How can a small helical protein grip a surface that mixes exposed aromatic rings with charges of both signs? The rings offer nonpolar contact, while the charges need suitable partners or access to water. That is the problem posed by this site on a carboxypeptidase regulatory-like domain-containing protein from Marinilabiliaceae.

Target sequence: MRNTLTLLAYILLISLYSCEKEAGEGGMATIRGKVIIEDYNFDFTILRDTYPAQAYDVYIIYGKDEFYSDKIETSYDGYYEFNYLREGDYKIFAYSKDKTLDYNETSERIAIIKEVSITSKKQTVQVEDIIVAK

The starting binder has 69 residues in two helices: ETELEKKMDKISKEFDEIDEKVTEEMGEEFFKEAKENGSGGSIEENLKAFQEMMKPYRKEMKKEMKAQL

All structures and binding outcomes here are computational predictions, and none has been measured. Each design mutates the parent, the best binder so far, and is compared with it. Mutated residues belong to the binder, and their partners to the target.

## Design 1

What do Arg58Trp and Lys62Gln do in helix 2? Arg58 lies against the target's like-charged Arg109, and Lys62 hydrogen-bonds to the backbone of Tyr103 and Glu105.

Result: Predicted affinity rises, and this design becomes the parent. Trp58 covers target Ser107, Glu108 and Arg109, while Gln62 keeps the Tyr103 bond and touches Thr106. Replacing a repelling charge with a broad ring plausibly helps, though the mutations are not separated here.

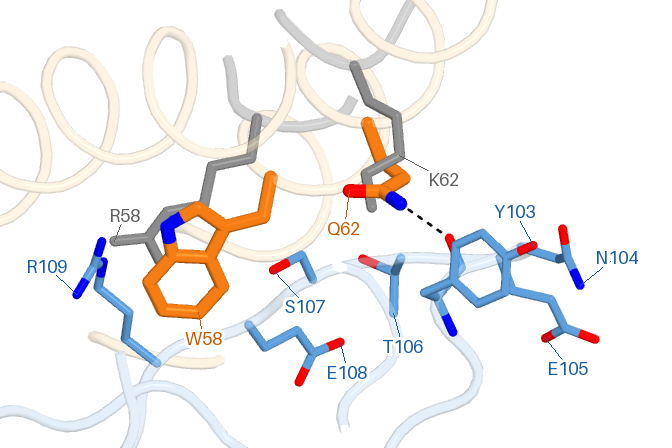
Lys62Gln and Arg58Trp beside target Tyr103 through Arg109, with old side chains gray, new ones orange and target residues blue. Throughout, dashed lines are the polar contacts of just the one model drawn; the text counts only contacts that most of the models share.

## Design 2

How does the parent take Lys35Arg and Leu47Tyr? Lys35 rests on target Phe67, and Leu47 sits among Phe93, Tyr95 and Ala111.

Result: This is expected to be a much weaker binder, with no reliable placement on the target. Tyrosine may be too bulky or polar for that hydrophobic patch, though Arg35 could contribute.

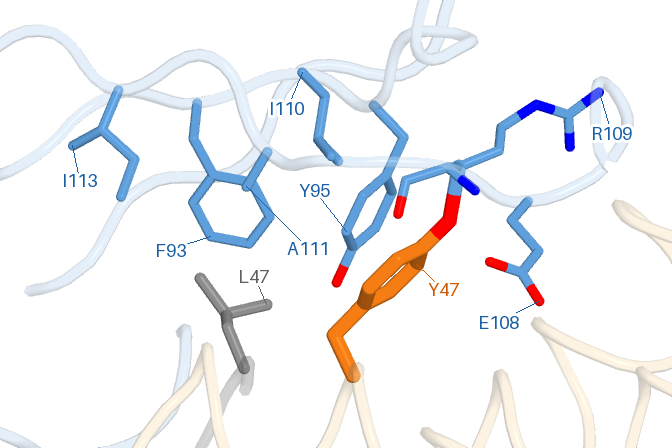
Leu47Tyr beside target Phe93, Tyr95 and Ala111.

## Design 3

What follows from Phe31Val and Phe50Gln? Phe31 meets target Phe67 and Tyr68, while Phe50 meets Tyr95.

Result: Predicted affinity falls sharply. Val31 still reaches both rings and Gln50 hydrogen-bonds to Tyr95, but binder Leu47 loses contact with Tyr95 and Ala111. Removing two aromatic side chains probably leaves the central interface underfilled.

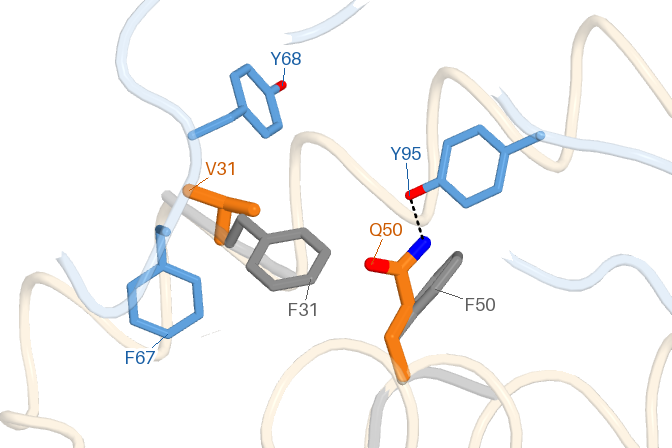
Phe31Val and Phe50Gln with target Phe67, Tyr68 and Tyr95.

## Design 4

What about Glu28Val with Leu47Lys? Glu28 forms a salt bridge with target Lys71, and Leu47 occupies the patch around Phe93 and Tyr95.

Result: The pair is predicted to weaken binding greatly, and the complex cannot be modelled with confidence. Burying a charge at 47 is likely costly, and Val28 cannot form the salt bridge.

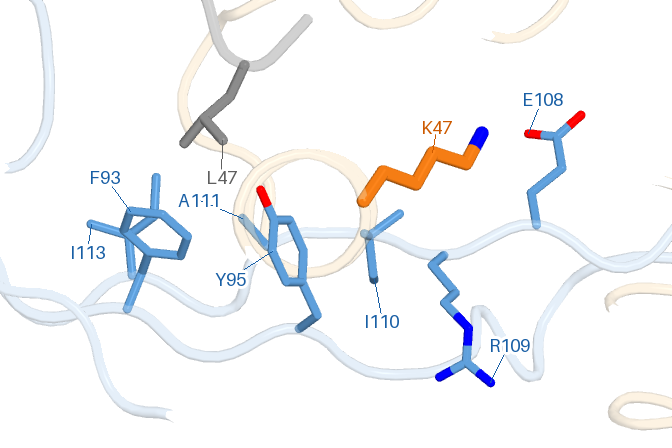
Leu47Lys, overlaid on the parent's pose, near target Phe93, Tyr95 and Ala111.

## Design 5

How do Asp19Glu and Glu44Met fare? Asp19 pairs with target Arg109, and Glu44 pairs with Lys91 while lying near the like-charged Glu115.

Result: A far weaker binder is expected, with no dependable binding geometry. Methionine gives up the Lys91 charge pair, and the longer acid at 19 may fit poorly, but neither effect is isolated.

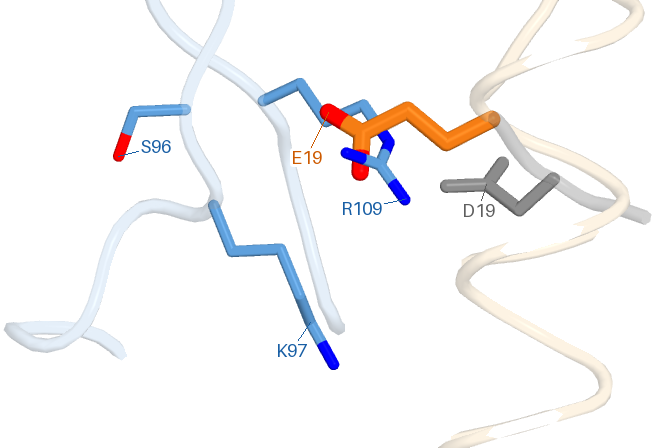
Asp19Glu, overlaid on the parent's pose, near target Lys97 and Arg109.

## Design 6

What happens with Ser12Trp and Glu20Pro in helix 1? Ser12 sits against target Phe42, while Glu20 only grazes Tyr56 and Arg109.

Result: Predicted affinity drops steeply, and the binder's position becomes uncertain. Proline tends to disrupt a helix, and tryptophan may not fit where serine does.

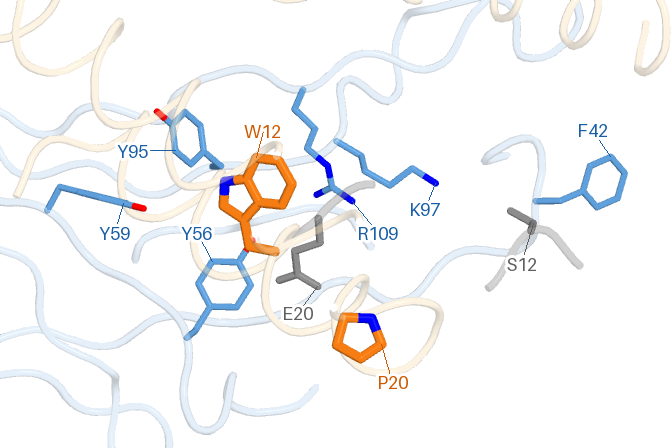
Ser12Trp and Glu20Pro, overlaid on the parent's pose, near target Phe42, Tyr56 and Arg109.

## Design 7

What comes of Glu44Lys and Phe50Tyr? Glu44 lies between target Lys91 and Glu115, bridging to the lysine, and Phe50 contacts Tyr95.

Result: These mutations are predicted to weaken binding severely, leaving no trustworthy model of the complex. Lys44 would face a like charge in Lys91, and the added hydroxyl at 50 may lack room or a partner.

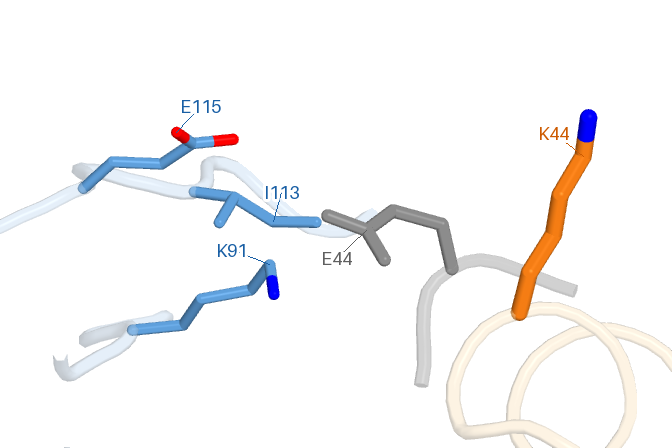
Glu44Lys near target Lys91, Ile113 and Glu115.

## Design 8

Where do Asp9Ala and Gln62Asn lead? Asp9 touches target Asn41, bonds to the Phe42 backbone and pairs with Arg48. Gln62 bonds to the Tyr103 backbone and touches Thr106.

Result: Predicted affinity is essentially unchanged, so the parent stays. Ala9 only brushes Arg48, while Asn62 bonds to the backbone of Tyr103 and Thr106. Either the Asp9 contacts matter little or gains elsewhere offset them.

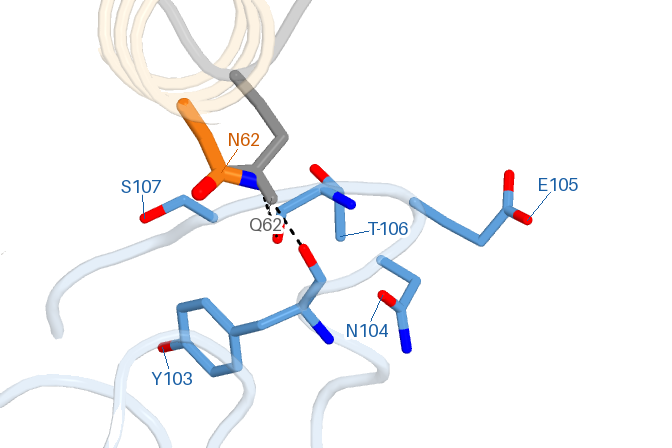
Gln62Asn beside target Tyr103, Thr106 and Ser107.

## Design 9

What is the effect of Gly38Ser and Lys55Glu? Gly38, in the connecting loop, has no lasting target contact, and Lys55 lies against target Glu108.

Result: This design is expected to be a weaker binder. Ser38 also makes no lasting contact, and Glu55 puts an acid beside Glu108. Repulsion is a likely cause, although losing glycine could also strain the loop.

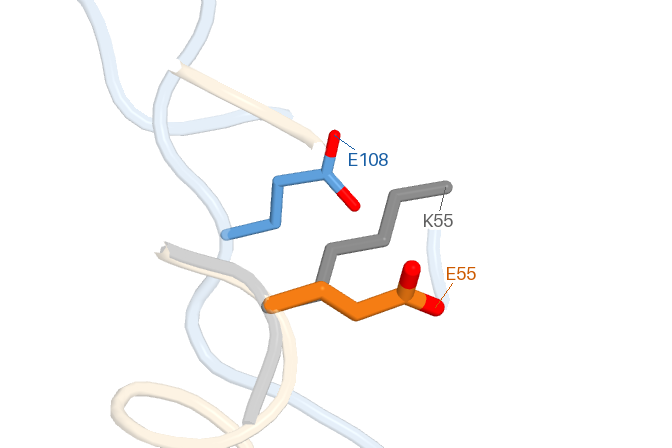
Lys55Glu beside target Glu108.

## Design 10

What if the reversion Trp58Arg accompanies Lys66Leu? Trp58 covers target Ser107 through Arg109, and Lys66 bonds to the Asn104 backbone.

Result: Predicted affinity falls. Arg58 reaches the same stretch but restores the like charge beside Arg109, and Leu66 makes only a glancing contact with Tyr103. This fits a preference for tryptophan at 58, without excluding a cost at 66.

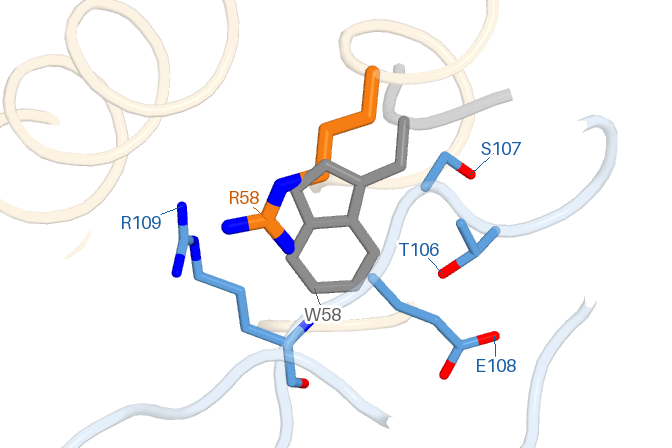
Trp58Arg against target Ser107, Glu108 and Arg109.

## Design 11

How do Lys35Arg and the reversion Gln62Lys compare with the parent? Lys35 touches target Phe67, and Gln62 engages Tyr103 and Thr106.

Result: Predicted affinity holds about level, and the parent is kept. Arg35 adds a bond to the Tyr68 backbone, and Lys62 retains the Tyr103 bond. Both seem tolerated, which points to Trp58 as the main gain in design 1 and Tyr47 as the main liability in design 2.

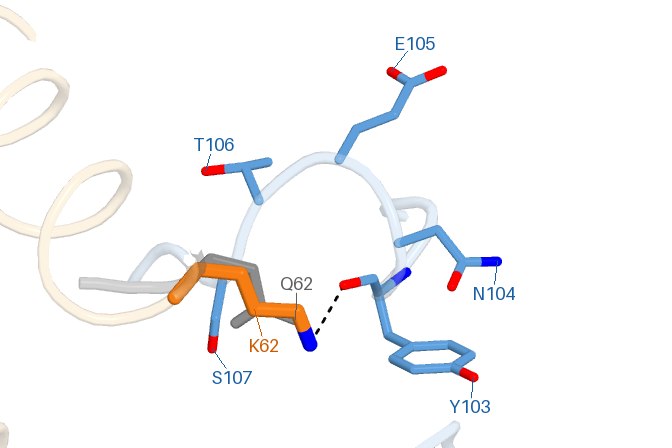
Gln62Lys beside target Tyr103, Asn104 and Thr106.

## Design 12

What do Met8Lys and Phe31Trp bring? Met8 contacts target Phe42 and Tyr103, and Phe31 contacts Phe67 and Tyr68.

Result: The pair is predicted to strengthen binding, and both mutations pass into the new parent. Lys8 keeps only Phe42, whereas Trp31 keeps both rings and adds a hydrogen bond to Tyr95. The indole plausibly suits this spot by combining a large face with a donor. Binder Glu5 and Glu20 also gain salt bridges to target Arg48 and Lys134, so the credit may be shared.

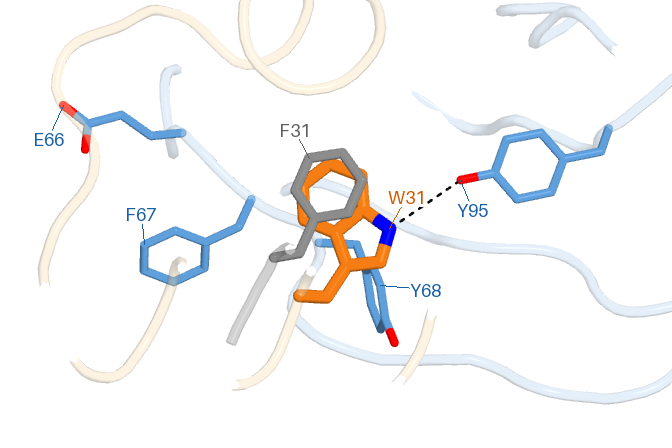
Phe31Trp among target Phe67, Tyr68 and Tyr95.

## Design 13

How does this parent respond to Ser12Gln and Gln51Arg? Ser12 touches target Phe42, and Gln51 hydrogen-bonds to Glu108 and the Arg109 backbone.

Result: A much weaker binder is expected, and no convincing docked arrangement emerges. As in design 6, a larger residue at 12 may crowd Phe42. Arg51 would also bring positive charge near Arg109.

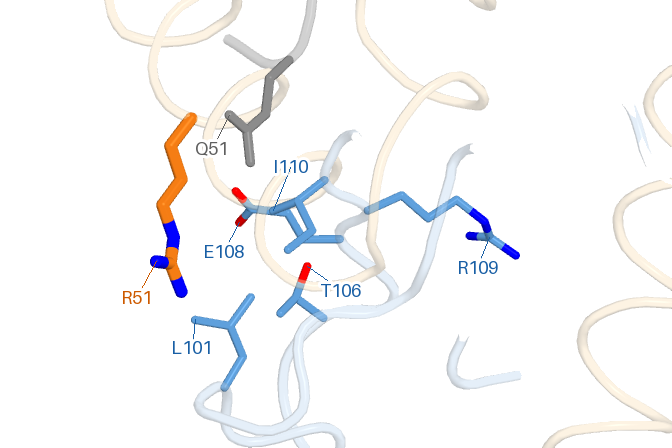
Gln51Arg, overlaid on the parent's pose, near target Glu108 and Arg109.

## Design 14

What changes with Thr23Phe and Asn46Arg? Thr23 has no persistent target contact in this parent, and Asn46 bonds to the backbone of target Glu66.

Result: Predicted affinity falls a long way. Phe23 reaches Tyr95 and Arg109, and Arg46 keeps the backbone bond and adds a salt bridge to Glu66. However, binder Glu5, Asp9 and Lys13 lose their contacts with target Arg48, Asn41 and Asp39, respectively. The added bulk may shift helix 1.

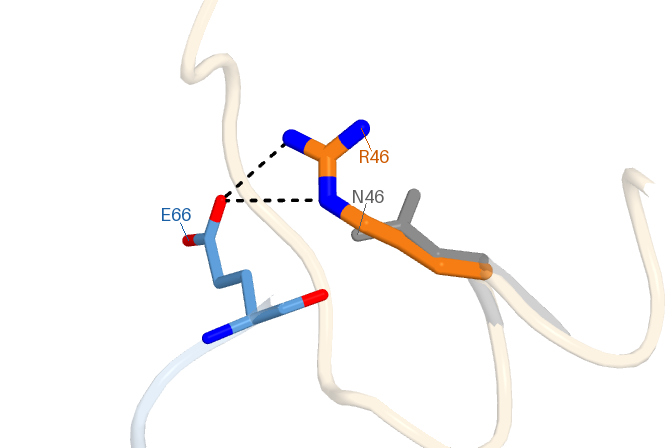
Asn46Arg beside target Glu66.

## Design 15

What do Glu28Asp and Lys66Arg amount to? Glu28 pairs with target Lys71, and Lys66 lies against Asn104 and bonds to it.

Result: Predicted affinity scarcely moves, and the parent stands. Both replacements keep their charges and partners, so exact side-chain length seems unimportant here.

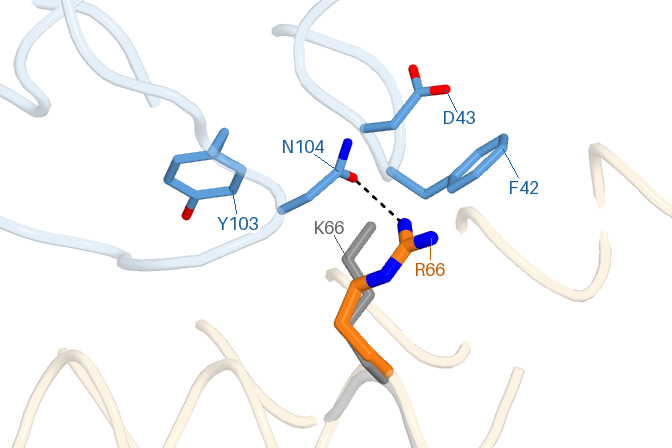
Lys66Arg near target Phe42, Tyr103 and Asn104.

## Design 16

What results from Lys55Leu and Leu69Glu? Lys55 now forms a salt bridge with target Glu108, and the terminal Leu69 touches Phe42.

Result: The mutations are predicted to weaken binding. Leu55 still touches Glu108 but cannot pair with its charge, and Glu69 trades Phe42 for a hydrogen bond to Tyr103. Together with design 9, this suggests that 55 prefers a positive charge, though the lost nonpolar contact at 69 may also count.

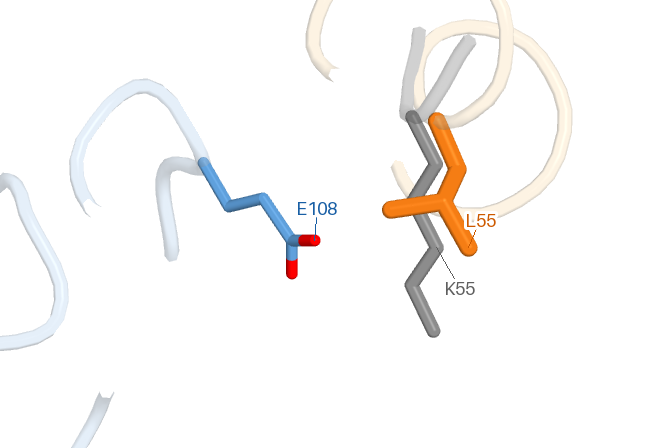
Lys55Leu beside target Glu108.

## Design 17

How does Ala34Val combine with Lys66Leu? Ala34 hardly reaches target Phe67, and Lys66 bonds to Asn104.

Result: This is expected to be a stronger binder, and it becomes the parent. Val34 settles against Phe67, and Leu66 contacts Phe42 and Asn104. Better coverage of two exposed rings is a plausible reason. Leu66 also appears in design 10, where predicted affinity falls, so it may depend on its neighbors, or Val34 may supply the gain.

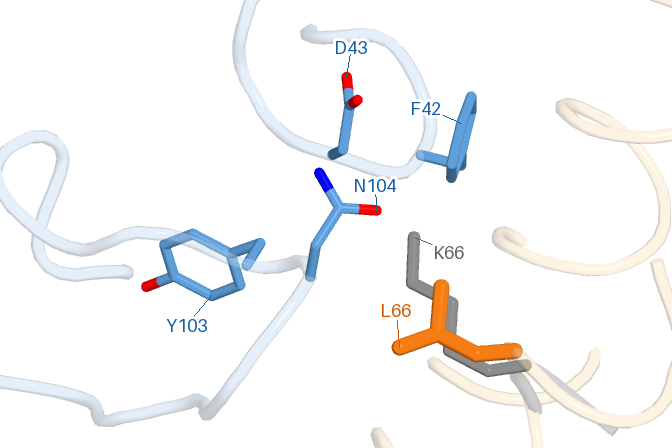
Lys66Leu near target Phe42, Tyr103 and Asn104.

## Design 18

What happens with Lys13Tyr and Gln62Leu? Lys13 pairs with target Asp39. Gln62 bonds to the backbone of Phe42 and Tyr103 and touches Thr106 and Ser107.

Result: Predicted affinity plunges, and the model cannot place the binder reliably. Unlike glutamine, asparagine and lysine, leucine has no side-chain donor for the target backbone. Tyr13 also forfeits a charge pair, although design 8 loses that pair without an evident net cost.

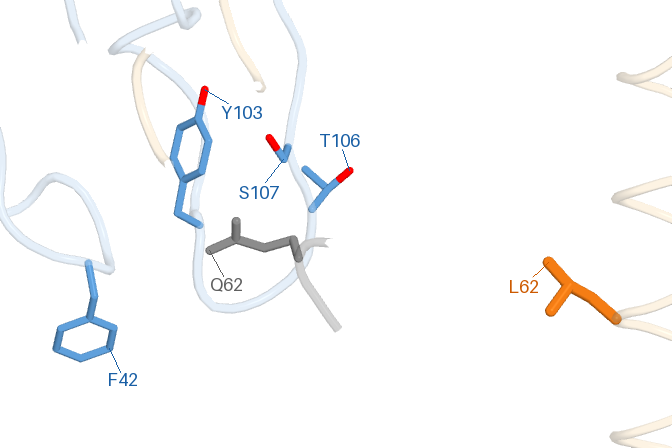
Gln62Leu, overlaid on the parent's pose, near target Phe42, Tyr103, Thr106 and Ser107.

## What does this target want?

Design 17 is the best overall and is expected to be a much stronger binder than the start. It carries Met8Lys, Phe31Trp, Ala34Val, Arg58Trp, Lys62Gln and Lys66Leu.

Final sequence: ETELEKKKDKISKEFDEIDEKVTEEMGEEFWKEVKENGSGGSIEENLKAFQEMMKPYWKEMQKEMLAQL

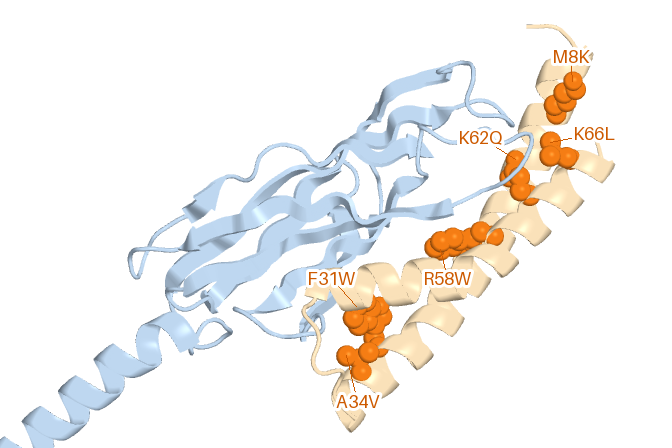
The final complex, with the target pale blue, the binder pale orange and side chains that differ from the start as orange spheres.

With mutations tested in pairs, preferences at single positions remain inferences. The predictions favor a hydrophobic center, with binder Trp31, Val34 and Ile43 around target Phe67, and Leu47 and Phe50 against Tyr95. They also favor tryptophan at 58 over target Ser107 through Arg109, and a hydrogen-bond donor at 62 for the Tyr103 backbone. Near target Phe42, they favor a small residue at 12 and accommodate leucines at 66 and 69.

Around these contacts, the predictions favor matched charges: binder Asp16 and Asp19 toward target Arg109, Glu44 toward Lys91, and Lys55 toward Glu108. They disfavor like charges facing each other, polar replacements at 47 and 50, proline within helix 1, and added bulk at 23 and 46 together, even when it makes new contacts.